Interviewer: The target is a chemoreceptor zinc-binding domain-containing protein from a Bryobacteraceae bacterium: MDAKVMAKRSELVSMVRRAISSHIRWRAYAQGLVAGVPVTEDKLPVAHTECRFGKWYFGEGMSAFGHLQIFKDIQGPHETLHAVYAQIHELVSRQRLAEAEAKLAQLTAISRTLIEQLELLEAEVGSR

The starting binder is a nanobody: EVQLQASGGGLVQAGGSLRLSCAASGSDLIIFSMAWYRQSPGKERELVAKSYLLRLTYADSVKGRFTISNDAAKNTVDLQMNSLKPEDTAVYYCNAKYYRLSGNTLTRGDVWGQGTQVTVSS

This is the structural model for those sequences.
């Protein structure tokens, strides 16, 4: 396996591990929002294409790994997590806390799905 | 089963206003895009307004006159149409893109409502 392939795999593993860590924290931030704890500016909602992982995923990640189904399977859960977080933030900003709390269950489920998919991707690519 | 139920539309004089509404029905939906399209006789269907996550997009021809808004808890999207012109006459269609969570399975969907006629007389 040539050095370029090894470097791309190392980059993927690093990006995946950071993505797992950051998206676990997003669950905690959402729980805080529903409980009335404000988030810092760097934790405000952004599009899934604009977060650090998203920029890599739709850029160099897609170029290197976009042919792999296990890589493609990340997109749905990732996009959905950003959508639900933004929905919770909006509902809280309008003082619709009961409805925001109902959305928190959806966020928890999609976060679990995303993390599982990221772990599968890491295992598939990293074991080579 | 996911269905879009649209309401509103009808006949209005130029300068008037109408409000279109579209509601998605179904359990455990996570809607990430809701949009309104329109189609005039002899023309292709065109995007009028779209709500995608936090981003709103409008066709140049309606900017400043139309406002799209959505309610994530009710899974509804509305199109407020002000200062209507005869060229706004068209069949209007709502569209939703969503994920549905069933157990541990996430499935993506794309659904269209039935068209509703908007007619603006001079």
């Amino acid at each position: 396996m040539d050095a370029k392939v090894m470097a791309k795999r190392s980059e993927l593993v690093s990006m995946v591990r950071r993505a797992i860590s950051s998206h676990i924290r997003w669950r905690a931030y959402a729980q805080g929002l529903v409980a009335g704890v404000p988030v810092t500016e760097d934790k405000l909602p952004v599009a899934h294409t604009e977060c650090r992982f998203g920029k890599w995923y739709f850029g160099e990640g897609m170029s290197a790994f976009g042919h792999l189904q296990i890589f493609k399977d990340i997109q749905g859960p990732h996009e959905t997590l950003h959508a639900v977080y933004a929905q919770i933030h909006e509902l809280v900003s309008r003082q619709r806390l009961a409805e925001a709390e109902a959305k928190l269950a959806q966020l928890t489920a999609i976060s679990r799905t995303l993390i599982e998919q990221l772990e599968l991707l890491e295992a598939e690519v990293g074991s080579r | 089963e996911v269905q879009l139920q649209a309401s509103g539309g009808g006949l209005v004089q130029a300068g008037g206003s109408l409000r279109l509404s579209c509601a998605a029905s179904g359990s455990d939906l996570i809607i990430f895009s809701m949009a309104w399209y329109r189609q005039s006789p002899g023309k292709e269907r065109e995007l009028v307004a779209k709500s995608y996550l936090l981003r709103l997009t409008y066709a140049d021809s309606v900017k400043g006159r139309f406002t799209i808004s959505n309610d994530a808890a009710k899974n509804t999207v509305d199109l407020q149409m002000n200062s209507l012109k005869p060229e706004d006459t068209a069949v209007y269609y709502c569209n939703a893109k969503y994920y549905r969570l069933s157990g541990n399975t996430l499935t993506r969907g794309d659904v269209w409502g039935q068209g509703t006629q908007v007619t603006v007389s001079s």

Where do they meet?

Designer: On a mostly helical surface. The binder's CDR1 loop lies near target Thr80 and Gln87, CDR2 near Pro45 and Ala83, and CDR3 near Gly76, and all three reach target Glu79. Numbering is sequential along each chain, not an antibody scheme. All structures and changes in binding here are predictions, not measurements.

Interviewer: The first mutant pairs D28N with Y99E. What happens?

Designer: Binder Asp28 grazes target Gln106, while Tyr99 rests on target Gly76, Glu79 and Thr80 and hydrogen-bonds to Glu79. The mutant ranks far lower, with no reliable pose. Glutamate may repel Glu79, though the pair doesn't isolate that.

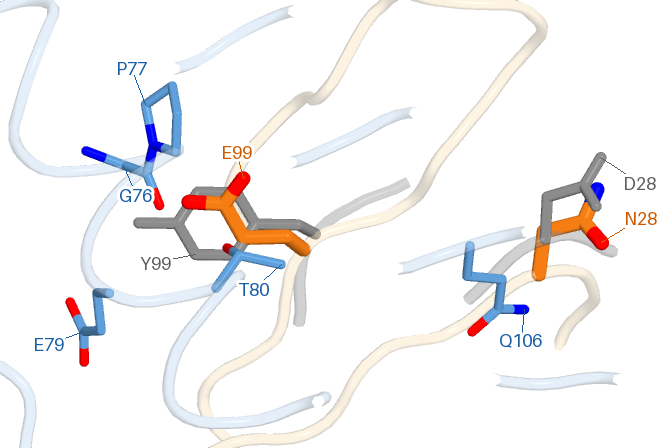
Y99E and D28N near target Glu79 and Gln106, with old side chains gray, new ones orange and target residues blue. Throughout, dashed lines are the polar contacts of just the one model drawn; the description keeps to bonds found in a majority of the models.

Interviewer: And L54R with N104G?

Designer: Binder Leu54 lies against target Pro45 and Ala86; Asn104 has no lasting contact. This is expected to be a weaker binder, and its placement is uncertain. Arginine's charge may suit that nonpolar patch poorly, but either replacement could be responsible.

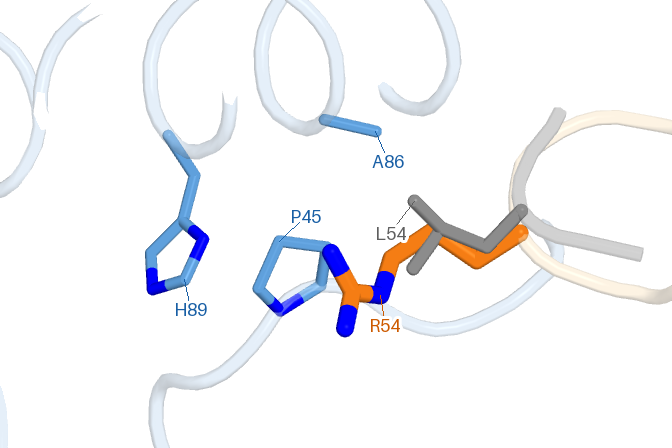
L54R beside target Pro45, Ala86 and His89.

Interviewer: What about Y52W?

Designer: Binder Tyr52 hydrogen-bonds to target Glu79. The replacement is expected to hurt. No clear pose emerges, perhaps because tryptophan is bulkier and lacks the hydroxyl.

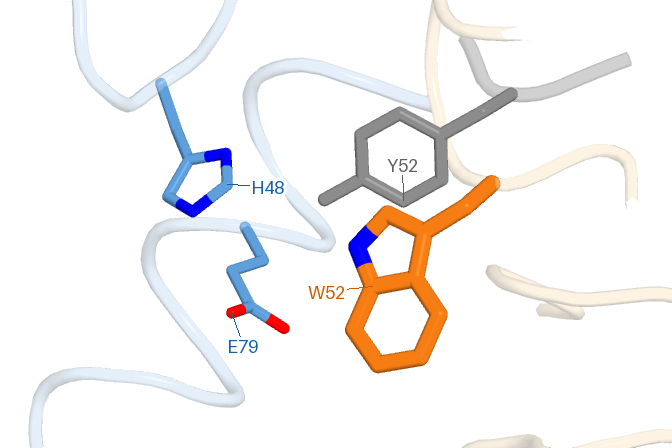
Y52W beside target His48 and Glu79.

Interviewer: D28N on its own?

Designer: Asp28 only brushes target Gln106, and the mutant ranks about the same. Asn28 holds no steady contact. Binder Leu29 and Ala72 gain backbone hydrogen bonds to target Gln106 and Lys103, while Leu53 leaves target Ala47. This points to Y99E as the earlier problem. The starting design remains the template, the best so far.

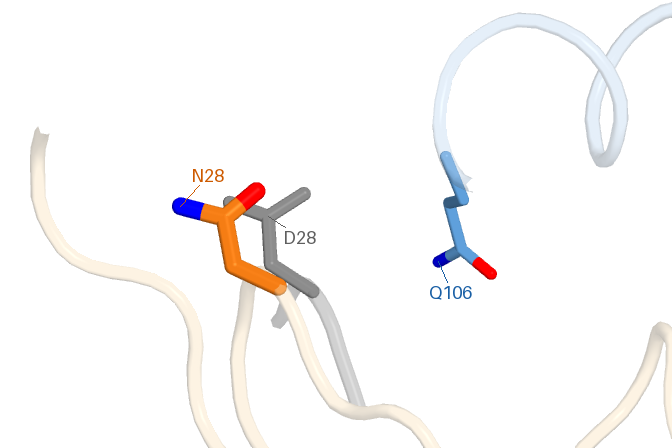
D28N near target Gln106.

Interviewer: How do I30T and L54F fare together?

Designer: Binder Ile30 nestles against target Thr80, Val84 and Gln106, and Leu54 against Pro45 and Ala86. The mutant is far less likely to bind, by the model, and has no dependable pose. Either threonine's polarity or phenylalanine's bulk could disturb the packing.

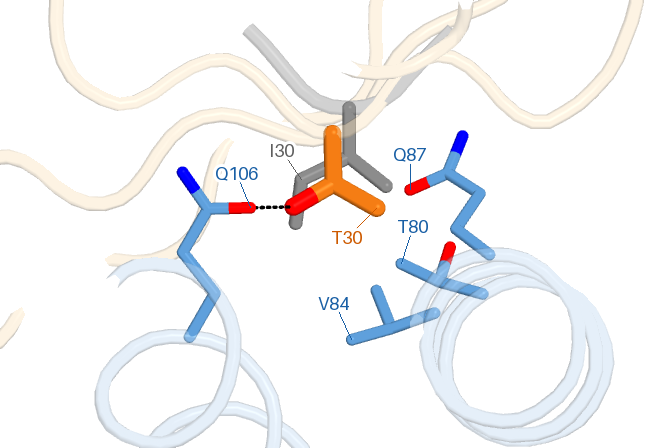
I30T among target Thr80, Val84, Gln87 and Gln106.

Interviewer: And I31S?

Designer: Binder Ile31 makes a backbone hydrogen bond to target Gln87. The mutant ranks lower and cannot be placed with confidence. Serine has the same backbone, so the branched, nonpolar side chain may be supporting the loop's shape.

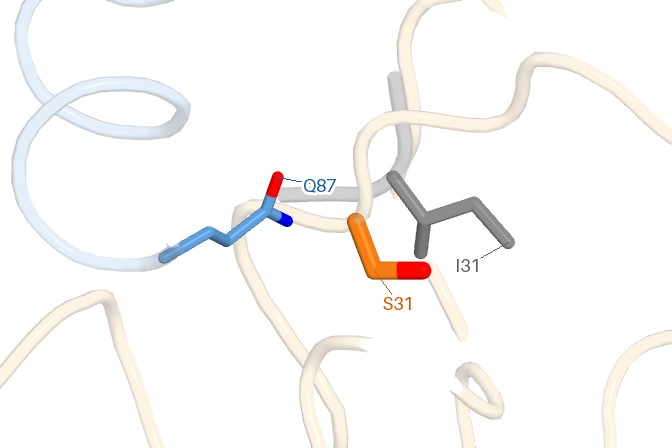
I31S beside target Gln87.

Interviewer: What does L53I do?

Designer: Binder Leu53 touches target Ala47 and Ala83. The modelled interaction gets stronger, and this becomes the template. Ile53 keeps only Ala83, but binder Leu54 adds target Val46, and Asn104 gains a backbone hydrogen bond to target Thr113. Branching nearer the backbone may seat the binder differently.

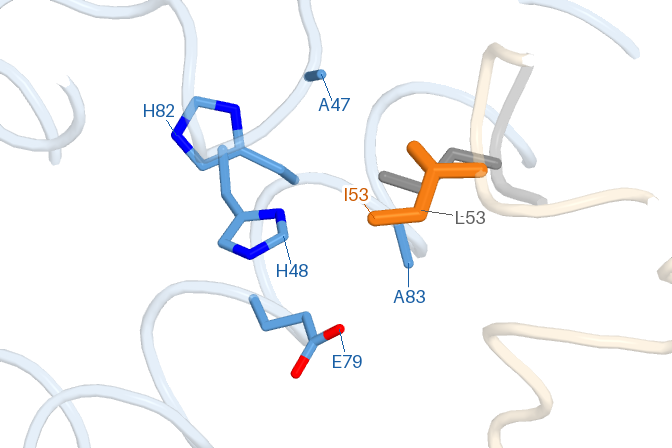
L53I near target Ala47, His82 and Ala83.

Interviewer: L54F alone, then?

Designer: Leu54 now covers target Pro45, Val46 and Ala86. The ranking is essentially unchanged, so leucine stays. Phenylalanine adds target Ala47, possibly offset by binder Tyr52 losing target His48 and Asn104 losing its bond. That casts suspicion on I30T in the earlier pair, although the template differs.

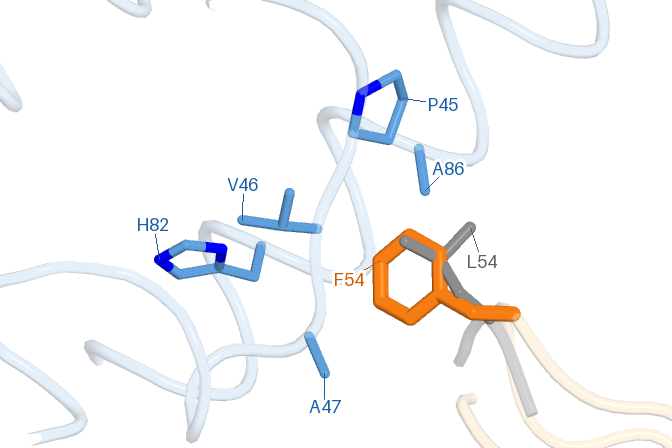
L54F against target Pro45, Val46, Ala47 and Ala86.

Interviewer: What about L29T?

Designer: Binder Leu29 lightly touches target Lys103 and Gln106. The mutant is expected to be a weaker binder. Thr29 grazes only Gln106, binder Leu106 gains target Gly76, and Asn104 loses its bond. These small shifts don't clearly explain the result.

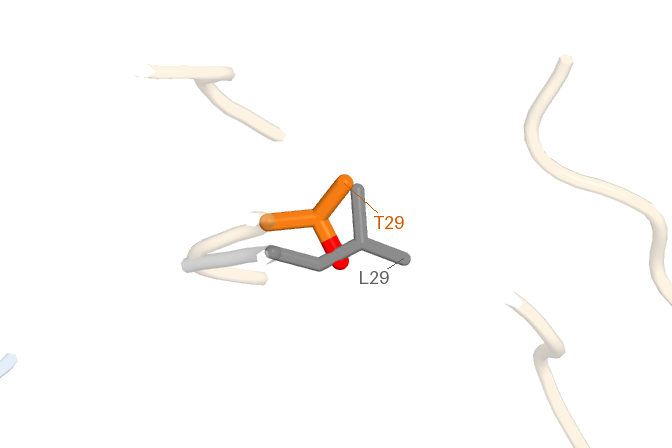
L29T, with no target residue close enough to draw.

Interviewer: And I30Q?

Designer: In this template, Ile30 contacts target Thr80, Val84, Gln106 and Ile110. The replacement is expected to hurt greatly, and leaves no reliable pose. A polar amide probably suits this largely nonpolar patch badly.

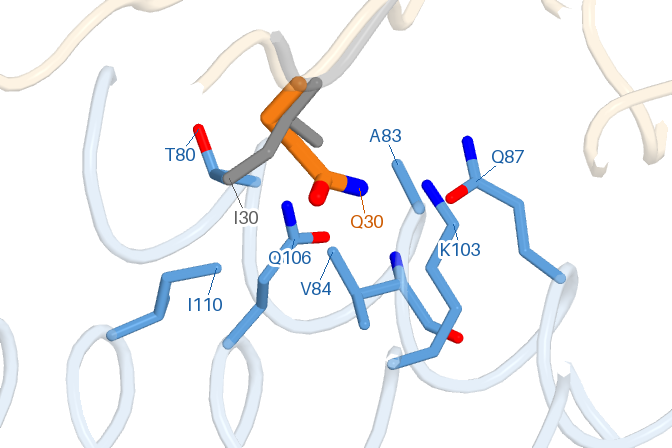
I30Q laid onto the template's pose, near target Thr80, Val84, Gln106 and Ile110.

Interviewer: How does D28N fare on this template?

Designer: Asp28 still skims target Gln106. This time the mutant ranks higher, so the template now carries L53I and D28N. Asn28 makes the same faint contact, which explains neither the gain nor the difference from before.

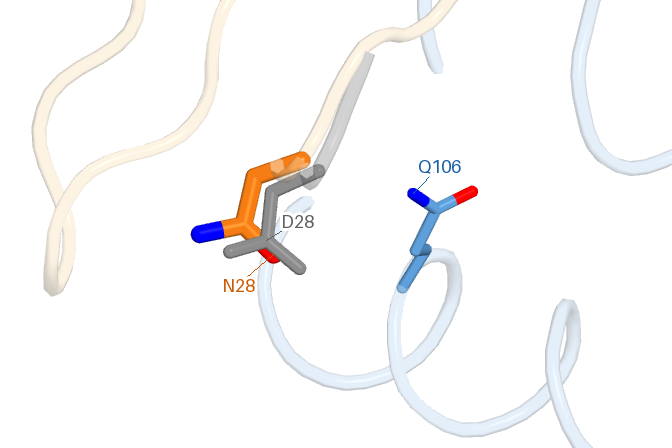
D28N beside target Gln106.

Interviewer: What happens with I30N?

Designer: Ile30 again sits on target Thr80, Val84, Gln106 and Ile110. Binding is far less likely, by the model, and no convincing pose appears. As with glutamine, lost hydrophobic packing is the likely cause.

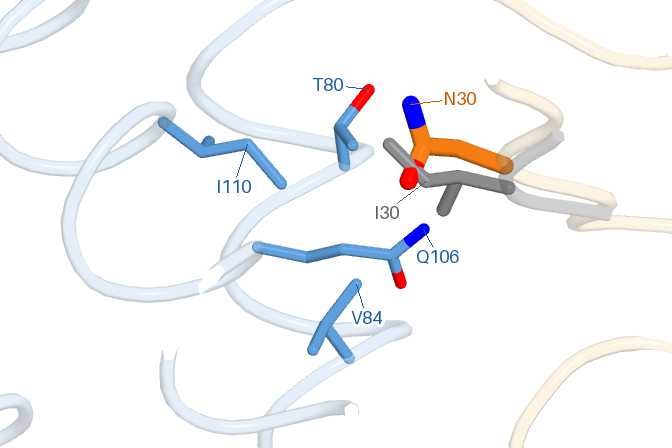
I30N laid onto the template's pose, near target Thr80, Val84, Gln106 and Ile110.

Interviewer: And I53L with L54G?

Designer: Binder Ile53 touches target Ala83, and Leu54 covers Pro45, Val46 and Ala86. The modelled interaction gets much weaker. Leu53 keeps Ala83, but Gly54 has no stable contact. Removing that side chain probably compounds the cost of undoing L53I.

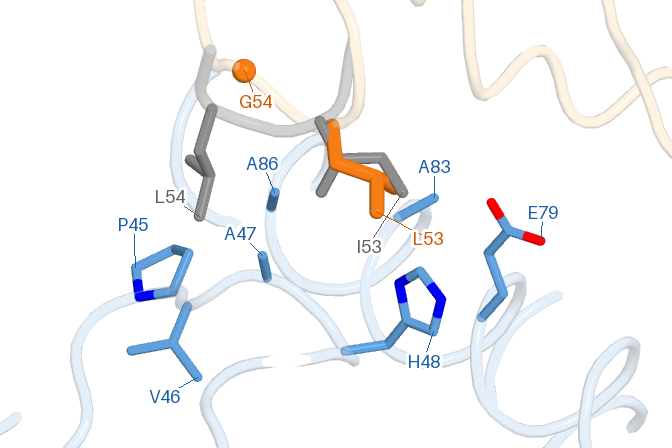
I53L and L54G near target Pro45, Val46, Ala83 and Ala86.

Interviewer: In CDR3, what of Y99Q with L106V?

Designer: Tyr99 lies on target Gly76 and hydrogen-bonds to Glu79; binder Leu106 meets target Pro77. The mutant ranks far lower, without a trustworthy pose. Both smaller side chains may cover the helix less well, and their effects can't be separated.

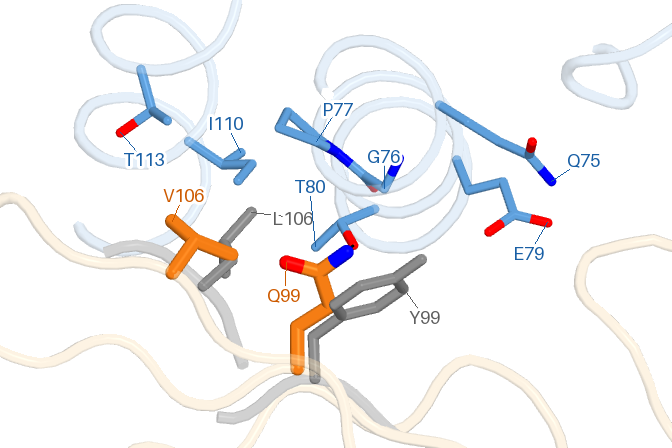
Y99Q and L106V near target Gly76, Pro77 and Glu79.

Interviewer: Y99K by itself?

Designer: It replaces the same tyrosine, on target Gly76 and Glu79. This is expected to be a much weaker binder, with its placement unresolved. Lysine could pair with glutamate, but charge apparently cannot substitute for a flat ring and hydroxyl.

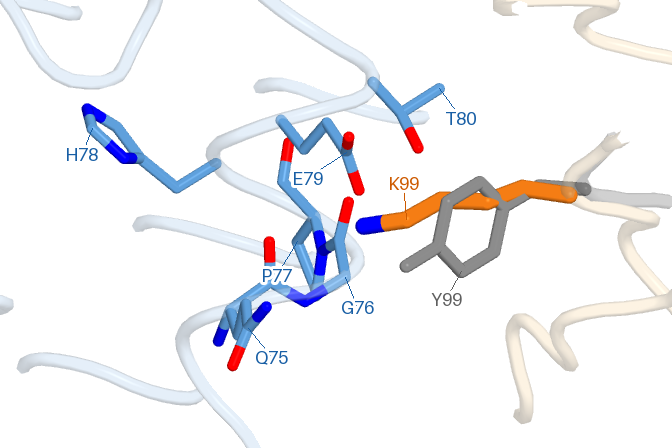
Y99K laid onto the template's pose, near target Gly76, Glu79 and Thr80.

Interviewer: How about I31V with L54W?

Designer: Ile31 bonds through its backbone to target Gln87, and Leu54 rests on target Pro45, Val46 and Ala86. The pair is expected to hurt. Val31 keeps the bond, while Trp54 trades Pro45 for target Ala47, His82 and Ala83. Binder Ile53 gains target Ala86 and Gln87, but Ile30 loses target Val84 and Tyr52 loses target His48. The large ring may displace its neighbors, though it isn't tested alone.

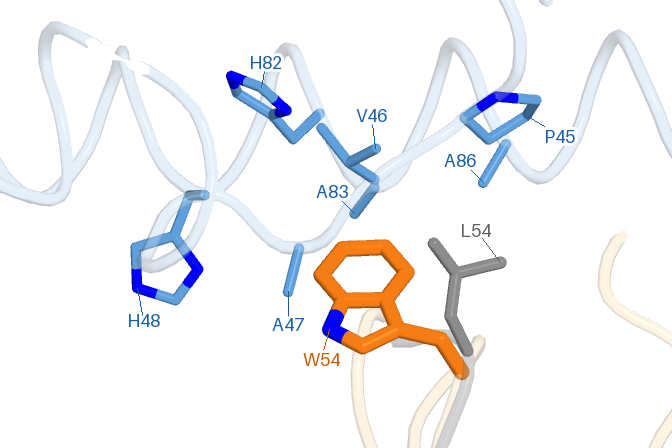
L54W among target Pro45, Val46, His82 and Ala86.

Interviewer: And Y52I?

Designer: Tyr52 leans on target His48 and hydrogen-bonds to Glu79. The modelled interaction gets far weaker. Ile52 makes no lasting contact, presumably lacking both the reach and the hydroxyl.

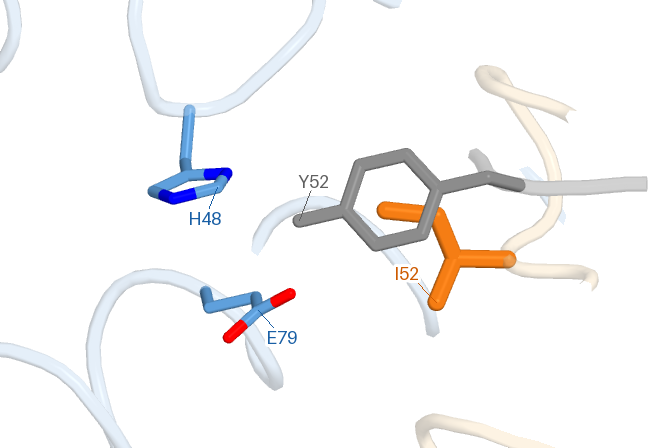
Y52I near target His48 and Glu79.

Interviewer: What about I31V with F32V?

Designer: Ile31 has its backbone bond to target Gln87, and binder Phe32 lies against target Glu79. The mutant ranks higher and becomes the template. Val31 keeps the bond and Val32 meets target Ala83, although Ile30 loses target Val84 and Gln106. A small nonpolar group against alanine may fit better than a ring against glutamate, but neither replacement is isolated.

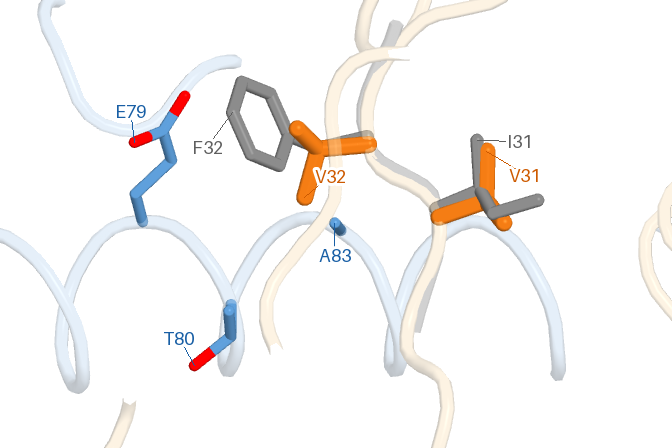
F32V and I31V near target Glu79, Thr80 and Ala83.

Interviewer: Which design is best overall?

Designer: That one, carrying D28N, I31V, F32V and L53I. It ranks far higher than the start, with a confidently predicted interface: EVQLQASGGGLVQAGGSLRLSCAASGSNLIVVSMAWYRQSPGKERELVAKSYILRLTYADSVKGRFTISNDAAKNTVDLQMNSLKPEDTAVYYCNAKYYRLSGNTLTRGDVWGQGTQVTVSS

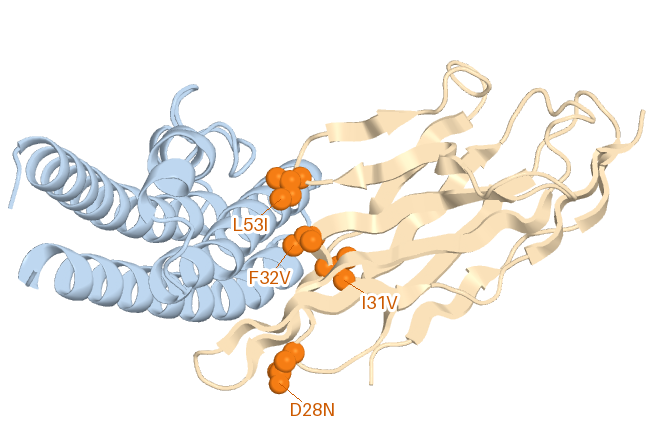
The final complex, with the target pale blue, the binder pale orange and the changed side chains as orange spheres.

Interviewer: So what does this target want from a binder?

Designer: The predictions favor tyrosines at binder positions 52 and 99, both hydrogen-bonding to target Glu79, which also forms a salt bridge with binder Arg108. Around them they favor nonpolar packing: Ile30 on target Thr80 and Ile110, Ile53 on target Ala47 and Ala83, and leucine or phenylalanine at 54 on target Pro45, Val46 and Ala86. In CDR1, they favor Leu29, valines at 31 and 32 as a pair, and Asn28 once Ile53 is present. The framework also makes contact, including a salt bridge from Asp71 to target Arg96, though no mutant probes it.

They argue against polar replacements at binder positions 29 to 31 and against replacing either tyrosine. Arginine, glycine and tryptophan at 54 also look unfavorable, though each appears only in a pair.